# Substitutions in a nanobody against a four helix bundle protein

The surface covered by this nanobody was a mostly helical patch on a four helix bundle protein from Marinilabiliales. It combined aromatic side chains, small polar groups and several positive charges, with a short loop between the helical stretches. All structures and effects on binding described here came from computer prediction, and are best read as plausible estimates that were never measured.

Target sequence: MKNYPHSSFFDFESLELYKKSLDFTDFVYDLIIRFPKEERFELGSQLNRAATSISLNIAEGCGESIPLSLRYLRIVRGSIRECLASSTIAFRRNYIDEQSYIEARTSLTELSKLAAGYKKFLNRKLNK

Starting nanobody (VHH, 116 residues): QVQLQESGGGLVQAGGSLRLSCAASGNTFSINAMGWYRQAPGKEREFVAGILGDLIEYADSVKGRFTISRDNAKNTVYLQMNSLKPEDTAVYYCAAELYTSPGKYWGQGTQVTVSS

In silico complex, binder last:
Amino acid sequence: MKNYPHSSFFDFESLELYKKSLDFTDFVYDLIIRFPKEERFELGSQLNRAATSISLNIAEGCGESIPLSLRYLRIVRGSIRECLASSTIAFRRNYIDEQSYIEARTSLTELSKLAAGYKKFLNRKLNK
Amino acid sequence: QVQLQESGGGLVQAGGSLRLSCAASGNTFSINAMGWYRQAPGKEREFVAGILGDLIEYADSVKGRFTISRDNAKNTVYLQMNSLKPEDTAVYYCAAELYTSPGKYWGQGTQVTVSS
């Protein structure tokens, strides 16, 4: 990467994908306090870890070479799927109600679409 | 990768106290959660106490008697065990969860024996 245009210090902070992933981490933190106390450090901590991983891997991949950025997006996709699986288990076990589960799915769908859009953007720049 | 080292176990009379320590080394900046589990002979490993951010939780059987705390500067988690009972006799394991990989990392365990 050549010179920055002197704009932002942390380039990933302007990405819609990143901003929405942070909102999801807040949602998950509030969600896991509804789990049974015993599960907060089992399924709950697993869900929190996966949600946080989305944001961290977006930040880590931003500013890398396009091939490496695309590899980080694969990790992001995996973490999104892990969050869905964990939320589904929580719902099936009645740790969270249907409304909370639908909110989780809606957020994760939005993140998936934003990640796919960013992937298409990066592939377009890689196109030769 | 983290390594966890427990210490502080031993033999103690009922009503007594022990303080367990778990020192983490390696990729400690990636730690999402830490906690204590225990396994009595012939029983399954069970949750005792945990820390995730500001969230602290205890198993009902130890609430009010045990206190978990963290010293981030030392990457160490403590379990203060007061009013110990023979039923608390077990191997106590420290566990950590990293945000970079699924699953838990476990220490080797430390024996706590509470005699009548």

Residues are numbered sequentially along each chain, without an antibody numbering scheme. In the starting model, the target's loop residues Phe41 and Glu42 met the binder's framework and Lys104. The binder's CDR2 lay against target Tyr29, Lys37, Arg40 and Phe41, while CDR1 and CDR3 covered the helix running from Ser45 to Leu56. Each mutant was made from, and compared with, the best design up to that point, called the reference.

Mutant 1. L98I, in CDR3, increased predicted affinity and became the reference. The binder's Leu98 had only grazed target Arg49, and isoleucine did the same, while binder Glu97 stopped packing against that arginine. The contacts did not explain the gain, although a side chain branched close to the backbone may have steadied the loop.

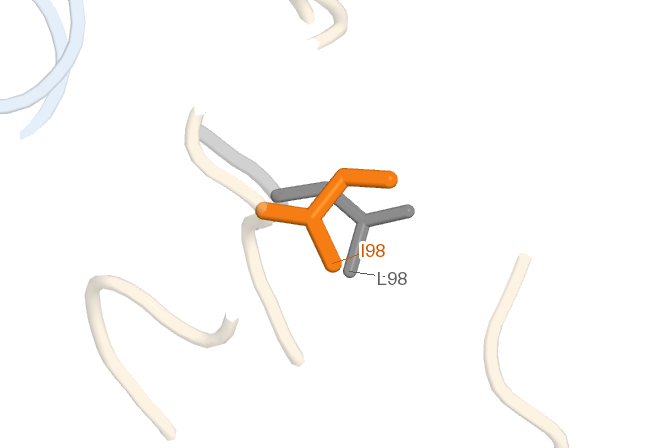
The L98I substitution, with the old side chain gray and the new one orange; target residues, blue in these close-ups, are too distant to appear here. Throughout, dashed lines are the polar contacts of just the one model drawn; the text counts only contacts that most of the models share.

Mutant 2. G103V was inferior by the score and was dropped. The binder's Gly103, in CDR3, had made no consistent contact with the target, yet with valine the nanobody could not be placed reliably. Glycine allows backbone angles that valine resists, so the substitution may have disturbed the loop's shape.

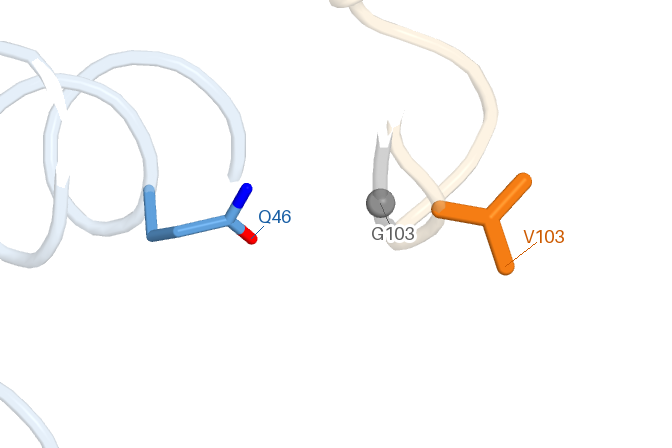
G103V shown with target Gln46.

Mutant 3. With L52Q, in CDR2, predicted affinity decreased sharply, and leucine was retained. The binder's Leu52 had nestled among target Tyr29, Ile32, Phe41, Ser45 and Asn48, whereas the glutamine mutant gave no trustworthy binding arrangement. A polar amide was probably a poor match for a hollow lined partly by aromatic and aliphatic groups.

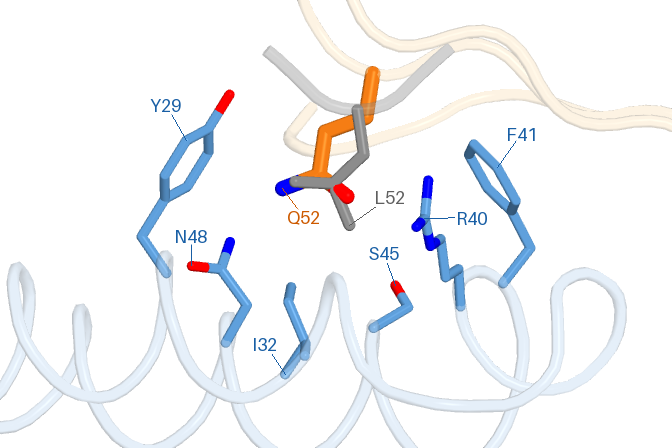
L52Q among target Tyr29, Ile32, Arg40, Phe41, Ser45 and Asn48.

Mutant 4. P102M was far inferior by the score and was set aside. The binder's Pro102, in CDR3, had only brushed target Gln46 and Arg49, but with methionine the modelled complex became uncertain. Such light contact suggested that proline mattered mainly because its ring restrained the backbone.

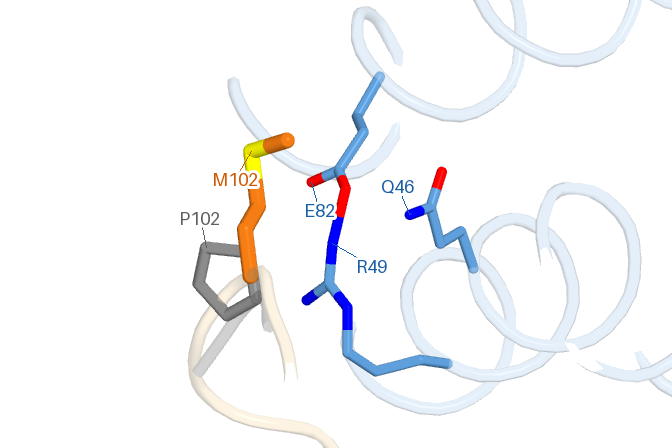
P102M near target Gln46, Arg49 and Glu82.

Mutant 5. Predicted affinity increased with G53M+S101A, and both substitutions entered the reference. In the binder's CDR2, Gly53 had scarcely reached target Tyr29, whereas methionine packed against it. In CDR3, Ala101 stayed as marginal to target Arg49 as serine had been. Binder Leu52 lost its contact with target Ile32, and binder Asp54 lost a backbone hydrogen bond to Tyr29. Methionine lying against an aromatic ring was a plausible source of the gain, but neither substitution was tested alone.

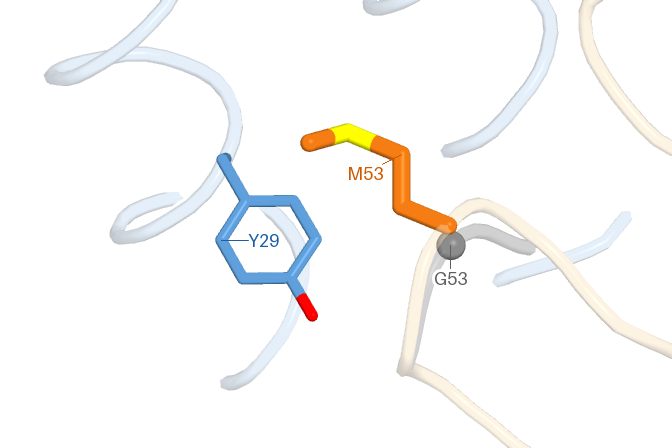
The G53M substitution beside target Tyr29.

Mutant 6. L55I+A101F proved inferior by the score, so neither change was kept. The binder's Leu55, in CDR2, had packed against target Tyr29, Arg40 and Phe41 and formed a backbone hydrogen bond to Tyr29. Isoleucine touched Tyr29 and Ile33 but gave up the rest, and binder Leu52 also parted from Tyr29. Phe101, despite its size, reached target Arg49 no better than alanine. The contacts pointed toward a poorer CDR2 fit, though the two effects could not be separated.

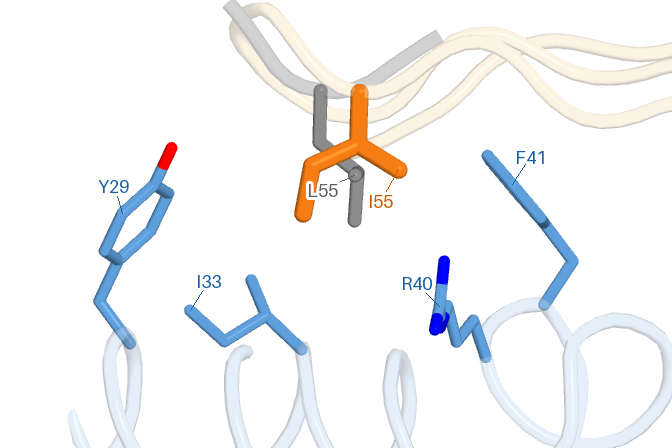
The L55I substitution with target Tyr29, Ile33, Arg40 and Phe41.

Mutant 7. E97K, in CDR3, caused a large decrease in predicted affinity and was discarded. The binder's Glu97 had rested against target Ser45 and hydrogen bonded to it, while the lysine mutant had no dependable placement. Lysine cannot accept a hydrogen bond through its charged side chain, and its positive charge was probably unwelcome near target Arg49.

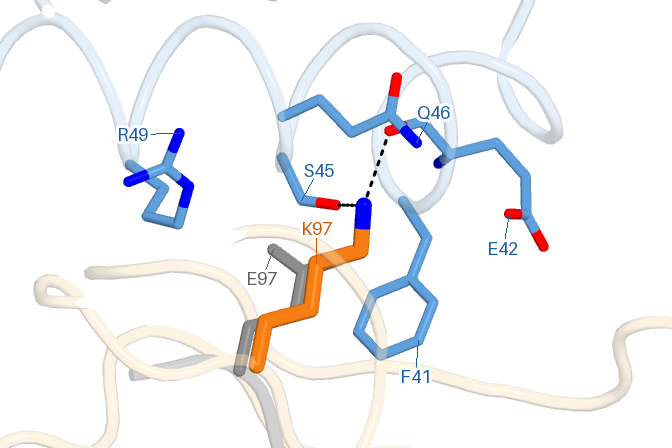
E97K with target Phe41, Glu42, Ser45, Gln46 and Arg49.

Mutant 8. E97S also decreased predicted affinity, though less severely, and glutamate stayed. Serine preserved a hydrogen bond to target Ser45 but lost the packing there, and binder Asn32 gained a hydrogen bond to the same residue. In CDR2, Leu52 came away from target Tyr29 and Asn48, and Leu55 lost its backbone hydrogen bond to Tyr29. Together with the lysine result, this suggested that glutamate's reach and negative charge both helped seat the binder.

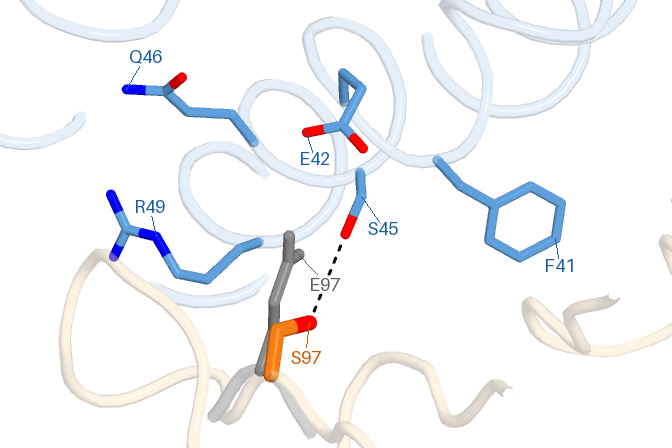
E97S with target Phe41, Glu42, Ser45, Gln46 and Arg49.

Mutant 9. P102D was much inferior by the score, and proline remained. In this reference the binder's Pro102 packed against target Arg49. Aspartate might have paired with that arginine, but no convincing complex emerged. Because a nonpolar and an acidic replacement had both fared badly, loss of proline's constraint on CDR3 was the simplest shared explanation.

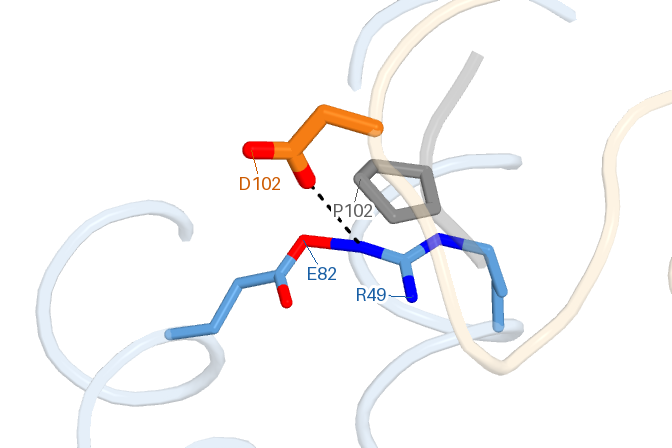
P102D near target Arg49 and Glu82.

Mutant 10. For Y99F, in CDR3, predicted affinity decreased, and the reference was unchanged. The binder's Tyr99 had lain against target Arg49, Thr52 and Leu56, with a backbone hydrogen bond to Arg49. Phenylalanine kept Thr52 and Leu56 but lost both interactions with Arg49. Since the missing hydrogen bond involved the backbone, removing the hydroxyl probably acted indirectly, by changing how the residue sat on the helix.

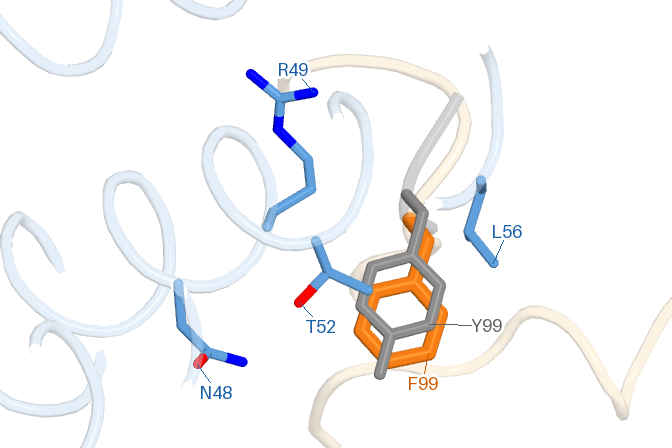
Y99F with target Asn48, Arg49, Thr52 and Leu56.

Mutant 11. L52F decreased predicted affinity greatly and was not carried forward. The binder's Leu52 had fitted between target Tyr29, Phe41, Ser45 and Asn48, and phenylalanine left the binding arrangement in doubt. Read alongside the glutamine result, this suggested that the hollow needed the right shape as well as a nonpolar occupant, and that a rigid ring was too bulky.

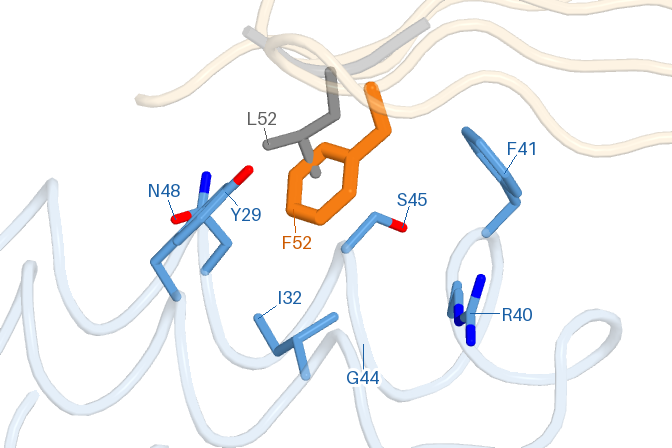
L52F surrounded by target Tyr29, Ile32, Phe41, Gly44, Ser45 and Asn48.

Mutant 12. N32T, in CDR1, was far superior by the score and became the reference. The binder's Asn32 had hydrogen bonded to target Asn48 and the backbone of Ser45, and had packed against Arg49. Threonine gave these up and packed against target Thr52. Binder Leu52 regained target Ile32 and binder Tyr99 reached target Ser53, while binder Ala33 left Phe41. The compact side chain may have let the neighbouring loops settle more favorably. Hydrogen bonds must repay the cost of shedding water, so losing them need not be a penalty.

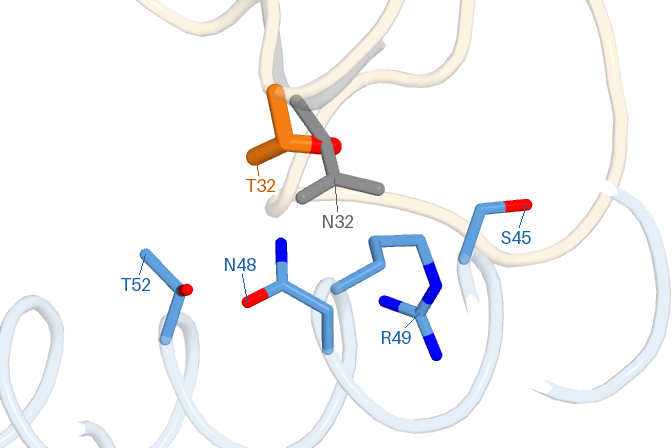
N32T with target Ser45, Asn48, Arg49 and Thr52.

Mutant 13. Y58L, in CDR2, left predicted affinity essentially unchanged and was not adopted. The binder's Tyr58 had formed a backbone hydrogen bond to target Lys37, which leucine only skimmed. Neither that bond nor the aromatic ring appeared to contribute much.

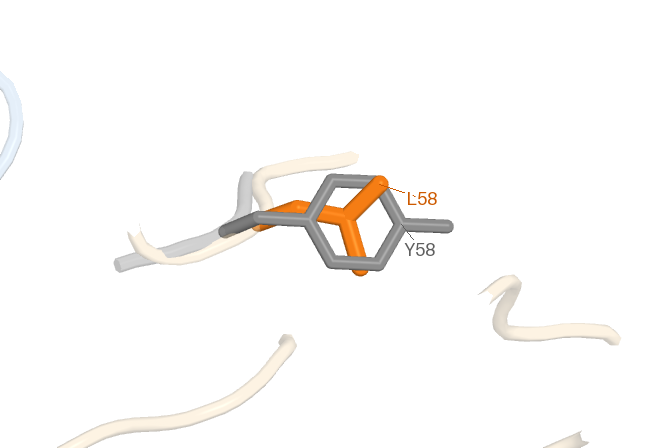
The Y58L substitution, with no target residue near enough to be drawn.

Mutant 14. D54W, also in CDR2, was inferior by the score, so aspartate was kept. The binder's Asp54 had made only slight contact with target Tyr29, whereas tryptophan packed against it and formed a hydrogen bond. These added contacts did not account for the decline. Aspartate may have suited the loop's turn better, or its charge may have complemented this positive surface.

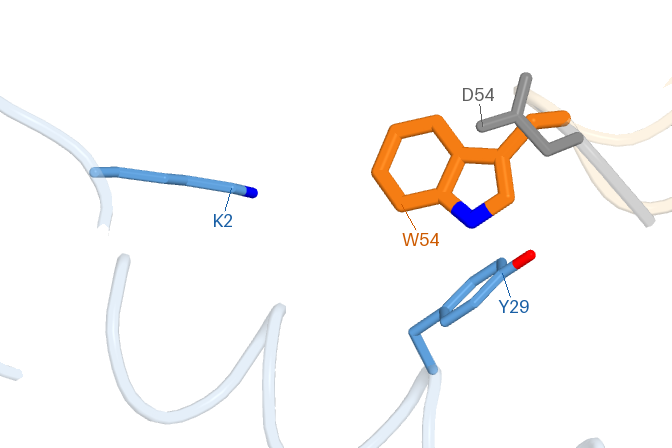
D54W near target Lys2 and Tyr29.

Mutant 15. Predicted affinity decreased steeply with L52V+E57D, and both CDR2 substitutions were rejected. Binder Val52 kept target Phe41, Ser45 and Asn48 but no longer reached Tyr29 or Ile32. Binder Asp57 preserved glutamate's salt bridge with target Arg40 and its packing on Lys37 and Phe41, and also packed against Arg40. Elsewhere, binder Met53 gained contact with target Asn48, and Asp54 with Tyr29. However, binder Leu55 lost Phe41 and its backbone hydrogen bond to Tyr29, and Asp60 lost a salt bridge with Lys37. An underfilled hollow would fit the earlier results at position 52, but the shorter acid at 57 could also have shifted the loop.

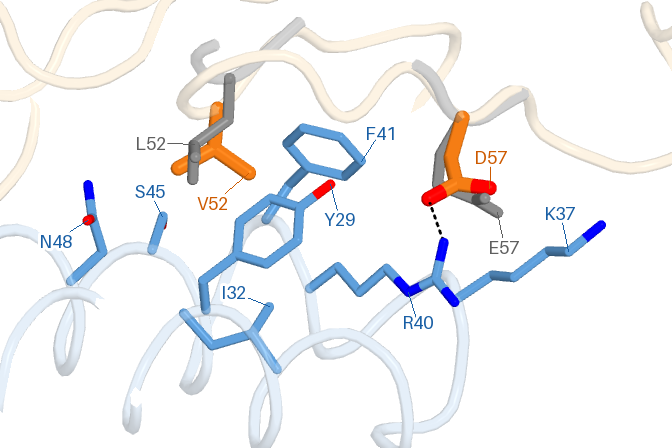
L52V+E57D with target Tyr29, Ile32, Lys37, Arg40, Phe41, Ser45 and Asn48.

The best design overall was mutant 12, which carried N32T+G53M+L98I+S101A. It was far superior to the start by the score, and its interface was predicted with confidence.

Final sequence: QVQLQESGGGLVQAGGSLRLSCAASGNTFSITAMGWYRQAPGKEREFVAGILMDLIEYADSVKGRFTISRDNAKNTVYLQMNSLKPEDTAVYYCAAEIYTAPGKYWGQGTQVTVSS

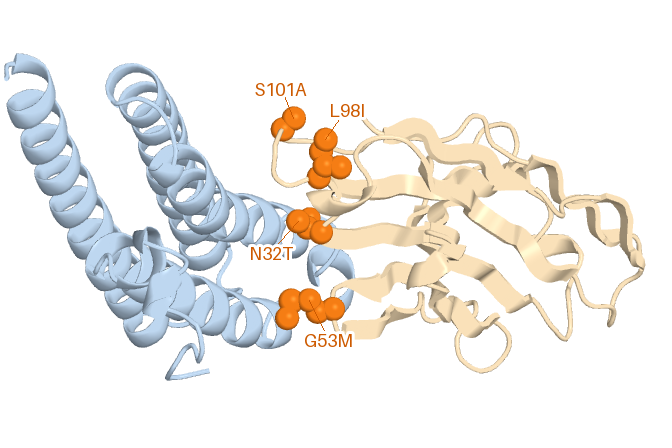
The final complex, with the target pale blue, the binder pale orange and the side chains that differ from the start as orange spheres.

Taken together, the predictions favored a nonpolar core around target Tyr29, Ile32 and Phe41. Binder Leu52 filled the hollow, with Leu55 and Met53 alongside, although Met53 was introduced only as part of a pair. Framework Phe47 also covered Phe41, and Tyr37 and Lys104 hydrogen bonded to the target's loop, but these were never varied. At the positive edge, binder Glu57 and Asp60 paired with target Arg40 and Lys37.

Along the target's Ser45 to Leu56 helix, the predictions favored a compact threonine at binder position 32, a long acidic side chain at 97 facing Ser45 and Gln46, and tyrosine at 99. They also favored Ile98, Pro102 and Gly103, probably for the shape of CDR3, while position 58 tolerated leucine. They argued against a polar or aromatic residue at 52, and possibly a smaller one, against lysine or serine at 97, and against tryptophan at 54, even though it added contacts.